# Side-chain substitutions in an antibody Fv against an eL8-family protein

The target was a ribosomal protein eL8/eL30/eS12/Gadd45 domain-containing protein from the Terrabacteria group.

Target sequence: MNKGALGLAYAARKVVIGQEEVVKALQKKQLHLVLLATDASDNTTKKIKDKTNTYQIQLIHTHTSLDISSAIGKKNIKVIGIKDKGFSMMLK

Starting Fv: VH: QVQLVQSGAEVKKPGSSVKVSCKASGGTSKDYMTSWVRQAPGQGLEYLGYIISIVDIINYNEKFKGRVTITADKSTSTAYMELSSLRSEDTAVYYCARGGDPEEGDYSPMAVWGQGTMVTVSS VL: DVVMTQSPLSLPVTLGQPASISCRSSQSLSDNYGDNFLNWFQQRPGQSPRRLIYKASNRSSGVPDRFSGSGSGTDFTLKISRVEAEDVGVYYCMQSQYSPWTFGQGTKLEIK

The predicted pose of the binder on its target:
């Protein structure tokens, strides 16, 4: 994962953090990419996979919560959405 | 270790434009956020905008919308701020500032500042 | 725009004594995950600003540990545990949660 790009997207306020906020952002068509932690719960995983499929937003499910969280200086982040196309392309 | 070196002082007439450069040198030169801030003599700090050149994101302070243009040249690690339709109240020191390195745990703006560029607008 | 209000605006301090500067925002600076996007800067006479604190409580690299930041939501504090002569200058808070980013008016710290 491009940790620098994710950290910069966070600094630019171009990310949405958490399952609830990511789902809201998907509904508002604000996202270009969703990262889902490989160690997210089964319920979270199903909901995010279903919602990203419904709204036809690319889902990356290859990084652990530790990888995602450390890139933005947080802990226990399971789901993060990317609001900018440029950053989403760097993170694919 | 990154240093930001700005272009030299300028004296301008009202109605003209000024373009200030900000070159990053030294250290690891990743394309991070570059912000612009000004300070009128004896006064506080005022945000103008920022650019993230690797993704072409630009944010302007709406107070300056239509007068400020922020650009960057990725090949020379240089950012630019142009202020048009200058007035006497635009007389200020103009600063560029670069955000921290997210890979080093610093996720916030304006970690490193340039030396400032005095712009004097007088008739 | 988010209004940032600092107090006091002038802060005379005896050398070696603590100093405290307050910054209040007109809107909460918390994100949806608990970070507070409040930054503190120091500007010594004749110099460029220098970032001291980011995200309310994190010291920037090279900043002495006598500087500390605290607070959340709308109320934030910068503390200097023992003021030294080189601490003379103007201190600014800045919020980076909402566009446009906005600064407080500044607090001038002086040695009495």
């Amino acid at each position: 994962m491009n940790k620098g790009a994710l950290g910069l997207a966070y600094a630019a306020r171009k990310v949405v953090i958490g399952q609830e906020e990511v789902v809201k952002a998907l509904q508002k068509k604000q996202l270009h990419l969703v990262l889902l932690a490989t160690d997210a719960s089964d319920n979270t995983t199903k909901k995010i996979k279903d919602k990203t499929n419904t709204y036809q937003i690319q889902l990356i499910h290859t990084h652990t919560s530790l990888d995602i969280s450390s890139a933005i200086g947080k802990k226990n982040i399971k789901v993060i959405g990317i609001k900018d196309k440029g950053f989403s392309m760097m993170l694919k | 270790q990154v240093q930001l070196v700005q272009s030299g002082a300028e004296v301008k007439k009202p109605g003209s434009s000024v373009k200030v450069s900000c070159k990053a040198s030294g250290g690891t030169s990743k394309d991070y956020m570059t912000s612009w801030v000004r300070q009128a003599p004896g006064q506080g700090l005022e945000y103008l905008g920022y650019i993230i050149s690797i993704v072409d994101i630009i944010n302007y302070n709406e107070k300056f919308k239509g007068r400020v243009t922020i650009t960057a040249d990725k090949s020379t690690s240089t950012a630019y701020m142009e202020l048009s339709s200058l007035r006497s109240e635009d007389t200020a020191v103009y600063y560029c500032a670069r955000g921290g390195d997210p890979e080093e745990g610093d996720y916030s703006p304006m970690a490193v500042w340039g030396q400032g560029t005095m712009v004097t607008v007088s008739s | 725009d988010v209004v940032m209000t600092q107090s006091p605006l002038s802060l005379p301090v005896t050398l070696g004594q603590p100093a405290s500067i307050s910054c209040r925002s007109s809107q909460s600076l918390s994100d949806n995950y608990g970070d507070n996007f409040l930054n503190w800067f120091q500007q010594r006479p004749g110099q460029s600003p220098r970032r001291l604190i980011y995200k309310a409580s994190n010291r920037s690299s090279g900043v002495p540990d006598r500087f500390s930041g605290s607070g959340s939501g709308t109320d934030f504090t910068l503390k200097i545990s023992r003021v030294e002569a080189e601490d003379v200058g103007v201190y600014y808070c800045m919020q980076s949660q909402y566009s446009p980013w906005t600064f407080g008016q500044g607090t001038k710290l002086e040695i009495k």

Residues are numbered sequentially along each chain, without an antibody numbering scheme. Every structure and binding outcome here was computed, and none came from an experiment.

In the starting model, the heavy chain covered a largely nonpolar helical surface around target Gly4, Gly7, Leu8, Phe87 and Met90. The light chain met a more polar patch, formed by target Tyr10 and the positively charged loop residues Arg13 and Lys74. Each trial was built on the best design so far, called the parent, and compared with it.

## Trial 1: light-chain Y33A

Judged against the parent, the light-chain Y33A variant's predicted hold on the target was neither firmer nor looser. This CDR-L1 tyrosine had rested against target Ile17, Lys74 and Ile77, and alanine lost only Ile77 among them. The ring apparently added little, and the parent was kept.

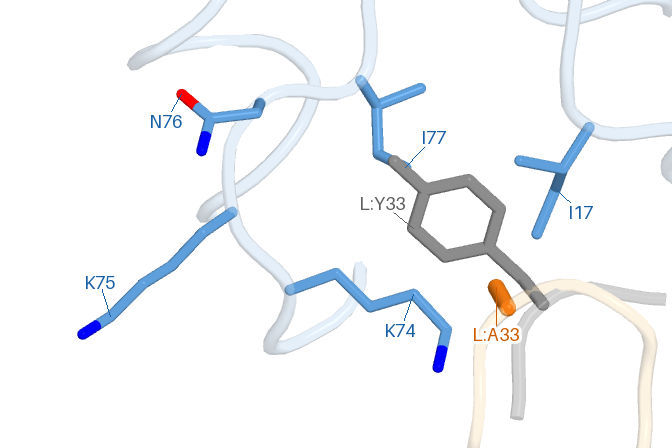
Light-chain Y33A beside target Ile17, Lys74 and Ile77, with the old side chain gray, the new one orange and target residues blue. Dashes in these pictures mark polar contacts in a single prediction; a bond that most other predictions lack is treated as absent in the text.

## Trial 2: heavy-chain I57N, light-chain F37W

Modelled binding after heavy-chain I57N and light-chain F37W moved neither up nor down. In CDR-H2, asparagine gave up isoleucine's contact with target Phe87 and only grazed Lys14 and Asp84. In CDR-L1, tryptophan kept phenylalanine's contacts with target Tyr10 and Arg13 and added Ala11. The substitutions may have been harmless or may have cancelled out. Neither was retained.

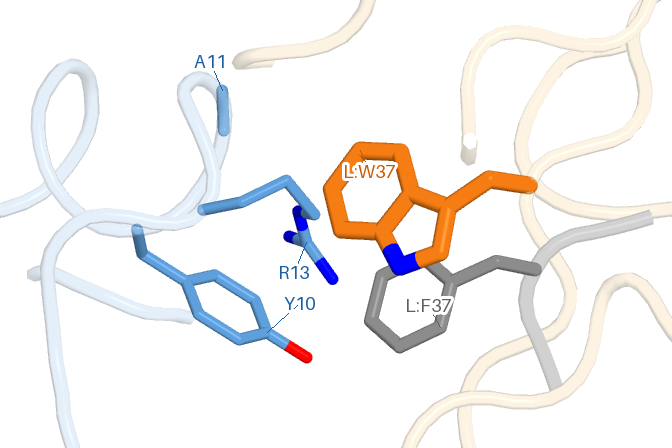
Light-chain F37W with target Tyr10, Ala11 and Arg13.

## Trial 3: light-chain D35N/F37Y

For the binder carrying light-chain D35N/F37Y, predicted association was disfavored relative to the parent. Light-chain Asp35 had hydrogen-bonded to target Tyr10 and formed a salt bridge with Lys74. Asparagine removed that charge, while tyrosine added a hydroxyl to the ring beside target Tyr10 and Arg13. The variant could not be placed reliably on the target, so the cause remained open.

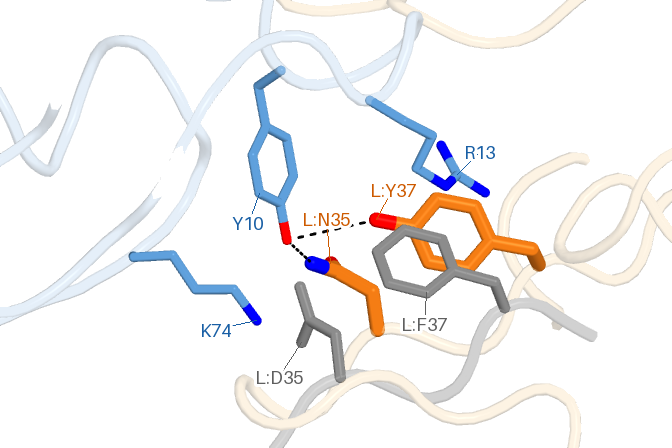
Light-chain D35N/F37Y with target Tyr10, Arg13 and Lys74.

## Trial 4: heavy-chain G99T, light-chain D31E/Y33A

With heavy-chain G99T and light-chain D31E/Y33A, the predicted grip was tighter than before, and this variant became the parent. The CDR-H3 threonine brushed target Leu8, where glycine had made no lasting contact. Glutamate, one carbon longer than aspartate, exchanged a salt bridge to target Lys74 for a hydrogen bond and packing with Tyr10. Light-chain Ala33 touched target Ile17 and bonded through its backbone to Lys74. Y33A alone had been neutral, suggesting that the gain came from the other substitutions or the combination.

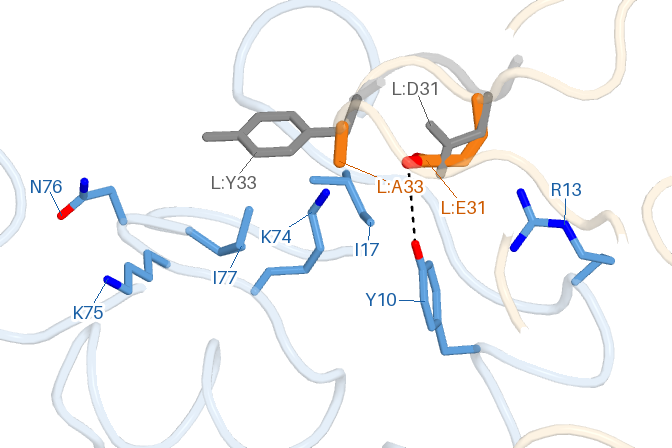
Light-chain D31E/Y33A with target Tyr10, Arg13, Ile17 and Lys74.

## Trial 5: light-chain Q97W

Against the new parent, the light-chain Q97W variant's computed hold was looser. The CDR-L3 glutamine had hydrogen-bonded to target Arg13. Tryptophan lay against that arginine and bonded to it through the backbone instead, while light-chain Phe37 lost its own contact there. The bulky ring may have disturbed an arrangement that suited a slender polar side chain.

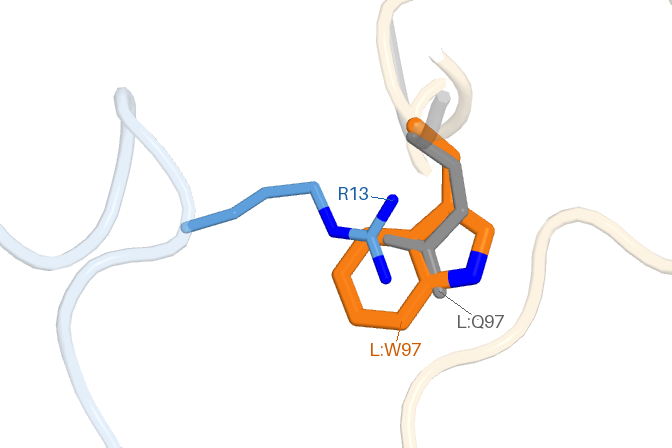
Light-chain Q97W with target Arg13.

## Trial 6: heavy-chain I52Y/T99Y, light-chain K55W

Predicted binding fell sharply after heavy-chain I52Y/T99Y and light-chain K55W. In the parent, heavy-chain Ile52 met target Phe87, heavy-chain Thr99 skimmed target Leu8, and light-chain Lys55 in CDR-L2 hydrogen-bonded to the backbone of target Ile72. Three large aromatics may have crowded the interface, but no trustworthy model of the complex emerged to show this.

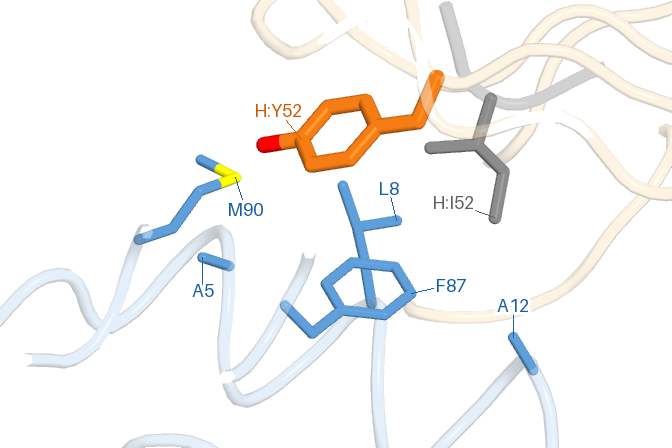
Heavy-chain I52Y with target Leu8, Ala12, Phe87 and Met90.

## Trial 7: heavy-chain Y32D/I52V, light-chain D35S

With heavy-chain Y32D/I52V and light-chain D35S, modelled association was less favorable than the parent's. The CDR-H1 aspartate, like the tyrosine, hardly reached target Leu8, and valine preserved the contact with target Phe87. Serine hydrogen-bonded to target Tyr10 and Lys74 but could not replace the salt bridge. Losing that charge was a plausible cause, as in trial 3, though neither trial isolated it.

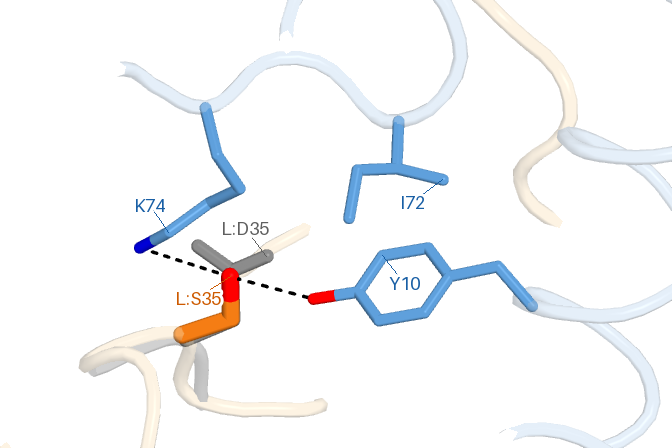
Light-chain D35S with target Tyr10, Ile72 and Lys74.

## Trial 8: light-chain A33L

The light-chain A33L variant's predicted grip was far looser than before. Leucine kept alanine's contact with target Ile17 and its backbone bond to Lys74, and added packing against Lys74 and Ile77. Light-chain Glu31 shifted its packing from target Tyr10 to Arg13. These contacts did not explain so large a loss, and neither did size alone, since the larger tyrosine had matched alanine earlier.

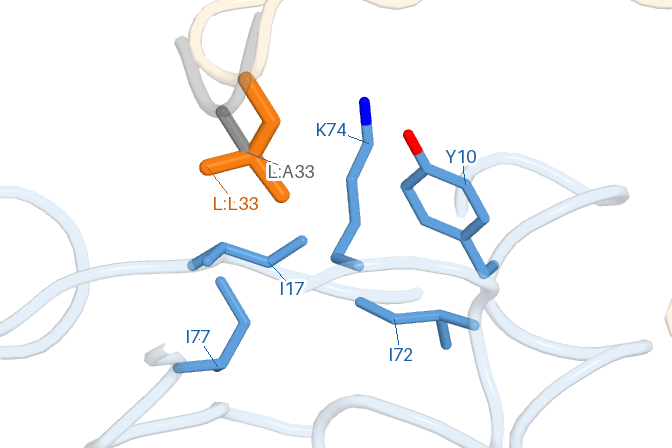
Light-chain A33L with target Tyr10, Ile17, Lys74 and Ile77.

## Trial 9: heavy-chain Y32A, light-chain G34R

Heavy-chain Y32A with light-chain G34R gave a looser predicted hold than the parent's. Alanine, like tyrosine, stayed at the fringe of target Leu8. The CDR-L1 glycine had grazed target Lys74, whereas arginine found no stable partner, and light-chain Glu31 lost its bond and packing with target Tyr10. A positive charge may have been unwelcome near the lysine, although its effect was not tested separately.

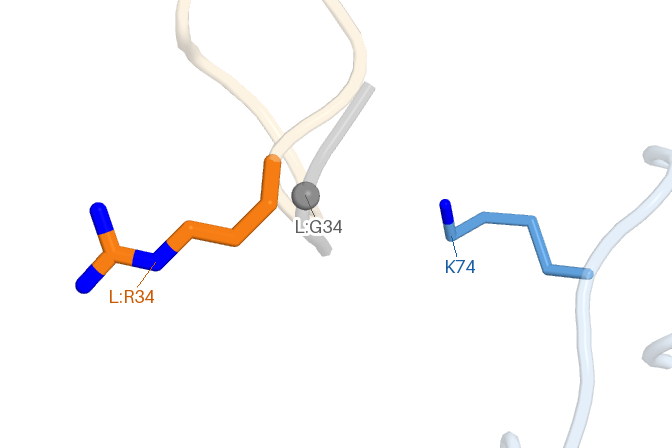
Light-chain G34R with target Lys74.

## Trial 10: heavy-chain M33I, light-chain D35I/Q97Y

Computed binding dropped steeply after heavy-chain M33I and light-chain D35I/Q97Y. Heavy-chain Ile33 kept methionine's contact with target Ala11 but lost Ala12. Light-chain Ile35 touched target Tyr10 and Lys74 without aspartate's hydrogen bond or salt bridge. Light-chain Tyr97 met target Arg13 through packing and a backbone bond, as tryptophan had. Trading polar side-chain bonds for packing probably hurt, but the loss could not be apportioned.

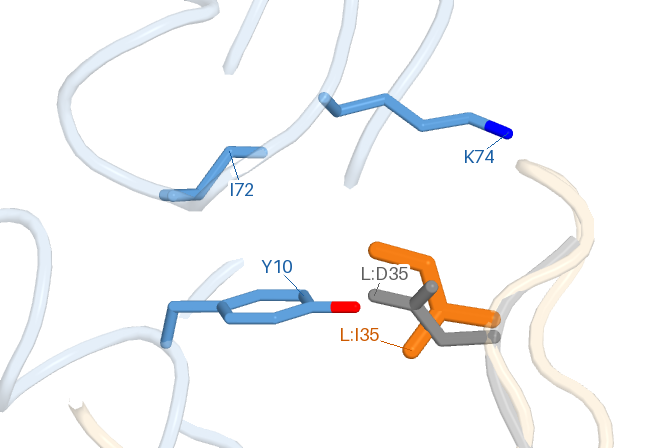
Light-chain D35I with target Tyr10, Ile72 and Lys74.

## Trial 11: heavy-chain G100P, light-chain E31D/A33G

For the binder carrying heavy-chain G100P and light-chain E31D/A33G, predicted association was on par with the parent's. Neither glycine nor proline at this CDR-H3 position engaged the target steadily. Aspartate kept the hydrogen bond to target Tyr10 and swapped packing there for a salt bridge to Lys74. Light-chain Gly33 lost target Ile17 but retained the backbone bond to Lys74, which needs no side chain. The trial 4 design remained the parent.

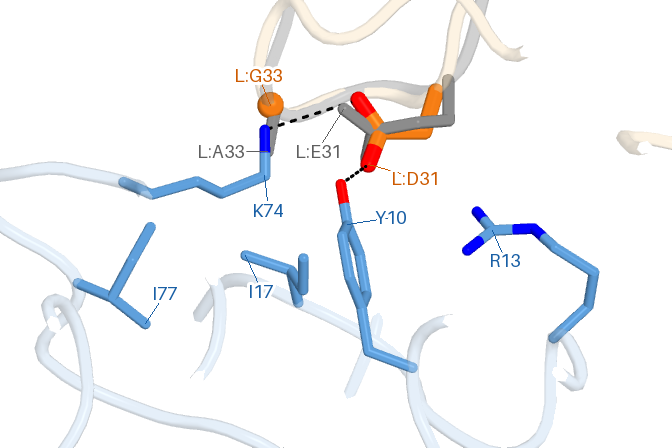
Light-chain E31D/A33G with target Tyr10, Ile17 and Lys74.

## Trial 12: heavy-chain I57L

The heavy-chain I57L variant's modelled grip was tighter than before, making it the new parent. Isoleucine had leaned on target Phe87, while leucine, which branches one carbon farther out, reached target Lys14. Elsewhere, light-chain Glu31 gained packing with target Arg13, and heavy-chain Val55 lost target Met90. Because the two side chains are isomers, shape was the likely difference, though the contacts gave no clear reason for the gain.

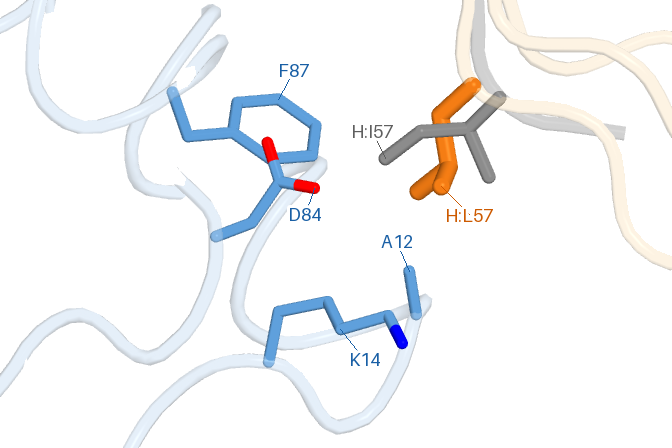
Heavy-chain I57L with target Ala12, Lys14, Asp84 and Phe87.

## Trial 13: heavy-chain V55Y

Judged against this parent, heavy-chain V55Y left the predicted hold no firmer or looser. The CDR-H2 valine had covered target Gly86 and Phe87. Tyrosine instead lay against target Ala5 and Met90 and hydrogen-bonded to Asn2, while heavy-chain Leu57 moved from target Lys14 onto the vacated surface. Losses elsewhere, including heavy-chain Met33's contact with target Ala12, may have offset these gains. The parent stayed unchanged.

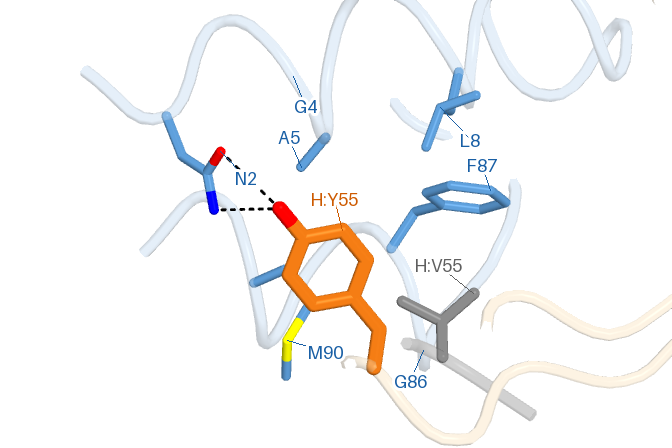
Heavy-chain V55Y with target Asn2, Ala5, Gly86, Phe87 and Met90.

## Trial 14: light-chain E31D

Per the model, binding moved downward after light-chain E31D. Aspartate kept the hydrogen bond to target Tyr10 and formed salt bridges with Arg13 and Lys74, but lost glutamate's packing against Tyr10 and Arg13. The longer side chain seemed worth more here than extra charge pairs. This supported a role for D31E in trial 4, although the neutral trial 11 suggested that the preference depended on accompanying substitutions.

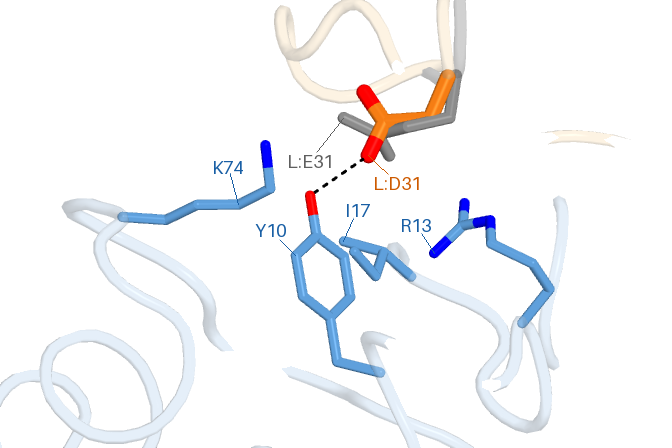
Light-chain E31D with target Tyr10, Arg13 and Lys74.

## Trial 15: light-chain F37L

For the light-chain F37L binder, predicted association was strongly disfavored relative to the parent. Phenylalanine had touched both target Tyr10 and Arg13, and leucine reached only the arginine. With no other contact changing, aromatic packing against target Tyr10 appeared important. Tryptophan had preserved that contact in the neutral trial 2.

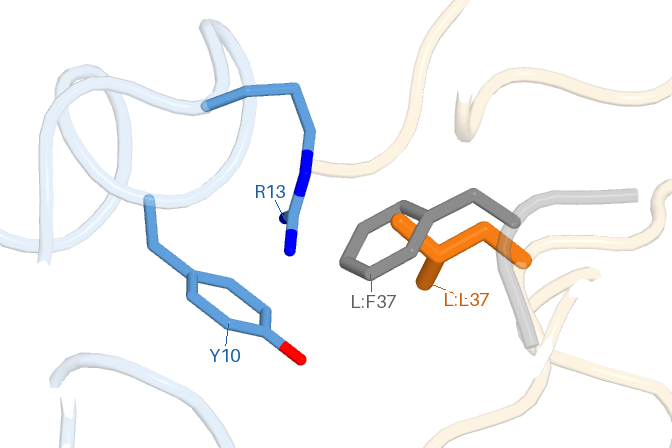
Light-chain F37L with target Tyr10 and Arg13.

## Trial 16: heavy-chain V55Y, light-chain A33V

Heavy-chain V55Y with light-chain A33V tightened the predicted grip, and both were carried forward. Tyrosine repeated its trial 13 contacts and added a hydrogen bond to the backbone of target Ala5, with heavy-chain Leu57 again covering target Gly86 and Phe87. Valine kept alanine's interactions and added packing against target Lys74. Since V55Y alone had been neutral, A33V seemed to supply the gain, either by itself or together with the tyrosine.

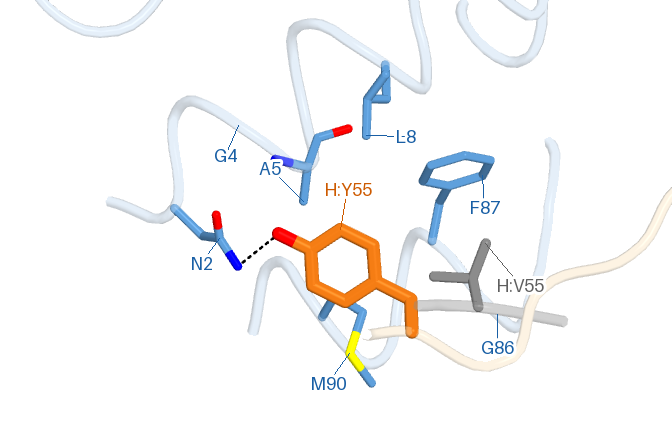
Heavy-chain V55Y with target Asn2, Ala5, Leu8 and Met90.

## Trial 17: heavy-chain Y55R/L57F, light-chain F37N

With heavy-chain Y55R/L57F and light-chain F37N, the computed hold was far looser than the parent's. The Fv shifted on the target. Arginine gave up tyrosine's bonds to target Asn2 and Ala5 and formed a salt bridge with Asp84. Heavy-chain Phe57 kept target Phe87 but exchanged Gly86 for Ala12 and Lys14. Light-chain Asn37 lost target Tyr10 and scarcely reached Arg13. Given trial 15, removing that light-chain ring could have accounted for much of the loss.

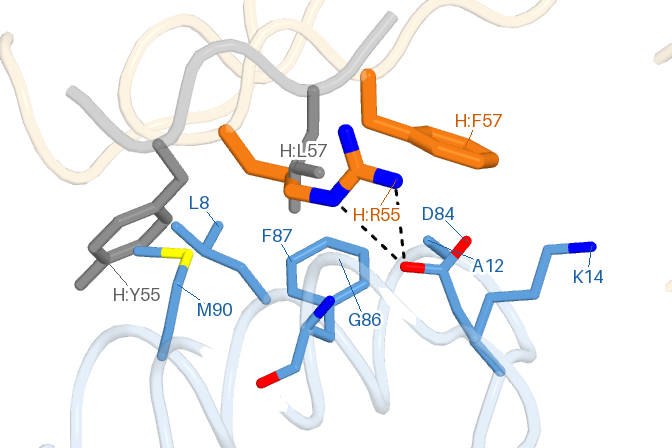
Heavy-chain Y55R/L57F with target Ala12, Lys14, Asp84 and Phe87.

## Trial 18: heavy-chain Y107W

Modelled binding declined from the parent's after heavy-chain Y107W. Both rings at this CDR-H3 position lay against target Gly4, Gly7 and Leu8, where the glycines leave the helix backbone exposed. The unchanged contacts did not explain the preference for tyrosine.

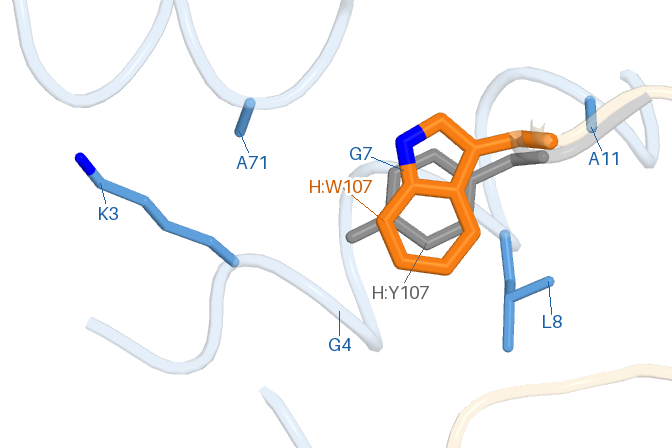
Heavy-chain Y107W with target Gly4, Gly7 and Leu8.

## The resulting design

The best design came from trial 16 and was predicted to bind far better than the start. It differed from the start by heavy-chain V55Y/I57L/G99T and light-chain D31E/Y33V, and its interface was modelled with confidence.

Final Fv: VH: QVQLVQSGAEVKKPGSSVKVSCKASGGTSKDYMTSWVRQAPGQGLEYLGYIISIYDLINYNEKFKGRVTITADKSTSTAYMELSSLRSEDTAVYYCARTGDPEEGDYSPMAVWGQGTMVTVSS VL: DVVMTQSPLSLPVTLGQPASISCRSSQSLSENVGDNFLNWFQQRPGQSPRRLIYKASNRSSGVPDRFSGSGSGTDFTLKISRVEAEDVGVYYCMQSQYSPWTFGQGTKLEIK

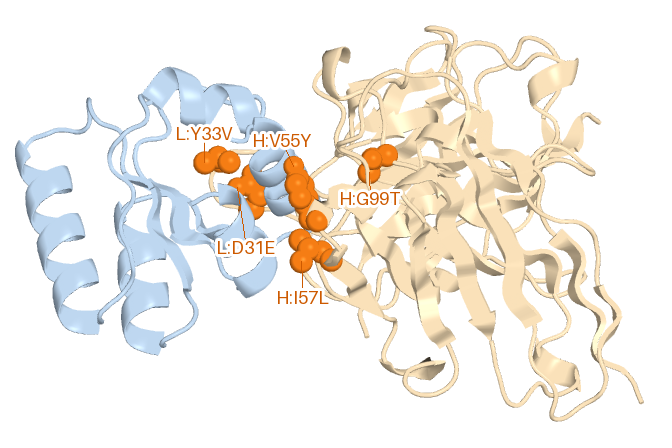
The final complex, with the target pale blue, the binder pale orange and side chains that differ from the start as orange spheres.

## What this target wants from a binder

Around target Tyr10, Arg13 and Lys74, the predictions favored an aromatic ring among acidic and polar partners: light-chain Phe37, Glu31, Asp35 and Gln97. Single substitutions supported each except Asp35, which was changed only in combinations, all unfavorable. Light-chain Val33 suited target Ile17 and Lys74 in the best design.

On the nonpolar surface, the predictions favored heavy-chain Tyr107 over tryptophan against the target's glycines, and heavy-chain Leu57 over isoleucine. Heavy-chain Ile52 covered target Leu8 and Phe87. Heavy-chain Tyr55 reached target Asn2, Ala5 and Met90, but accompanied a gain only alongside light-chain Val33.

In the light chain, the predictions argued against leucine at 33 or 37 and tryptophan at 97. Less directly, they discouraged removing the charge at light-chain 35, placing arginine at light-chain 34, or adding several large aromatics at once. Extra contacts alone were a poor guide to predicted binding.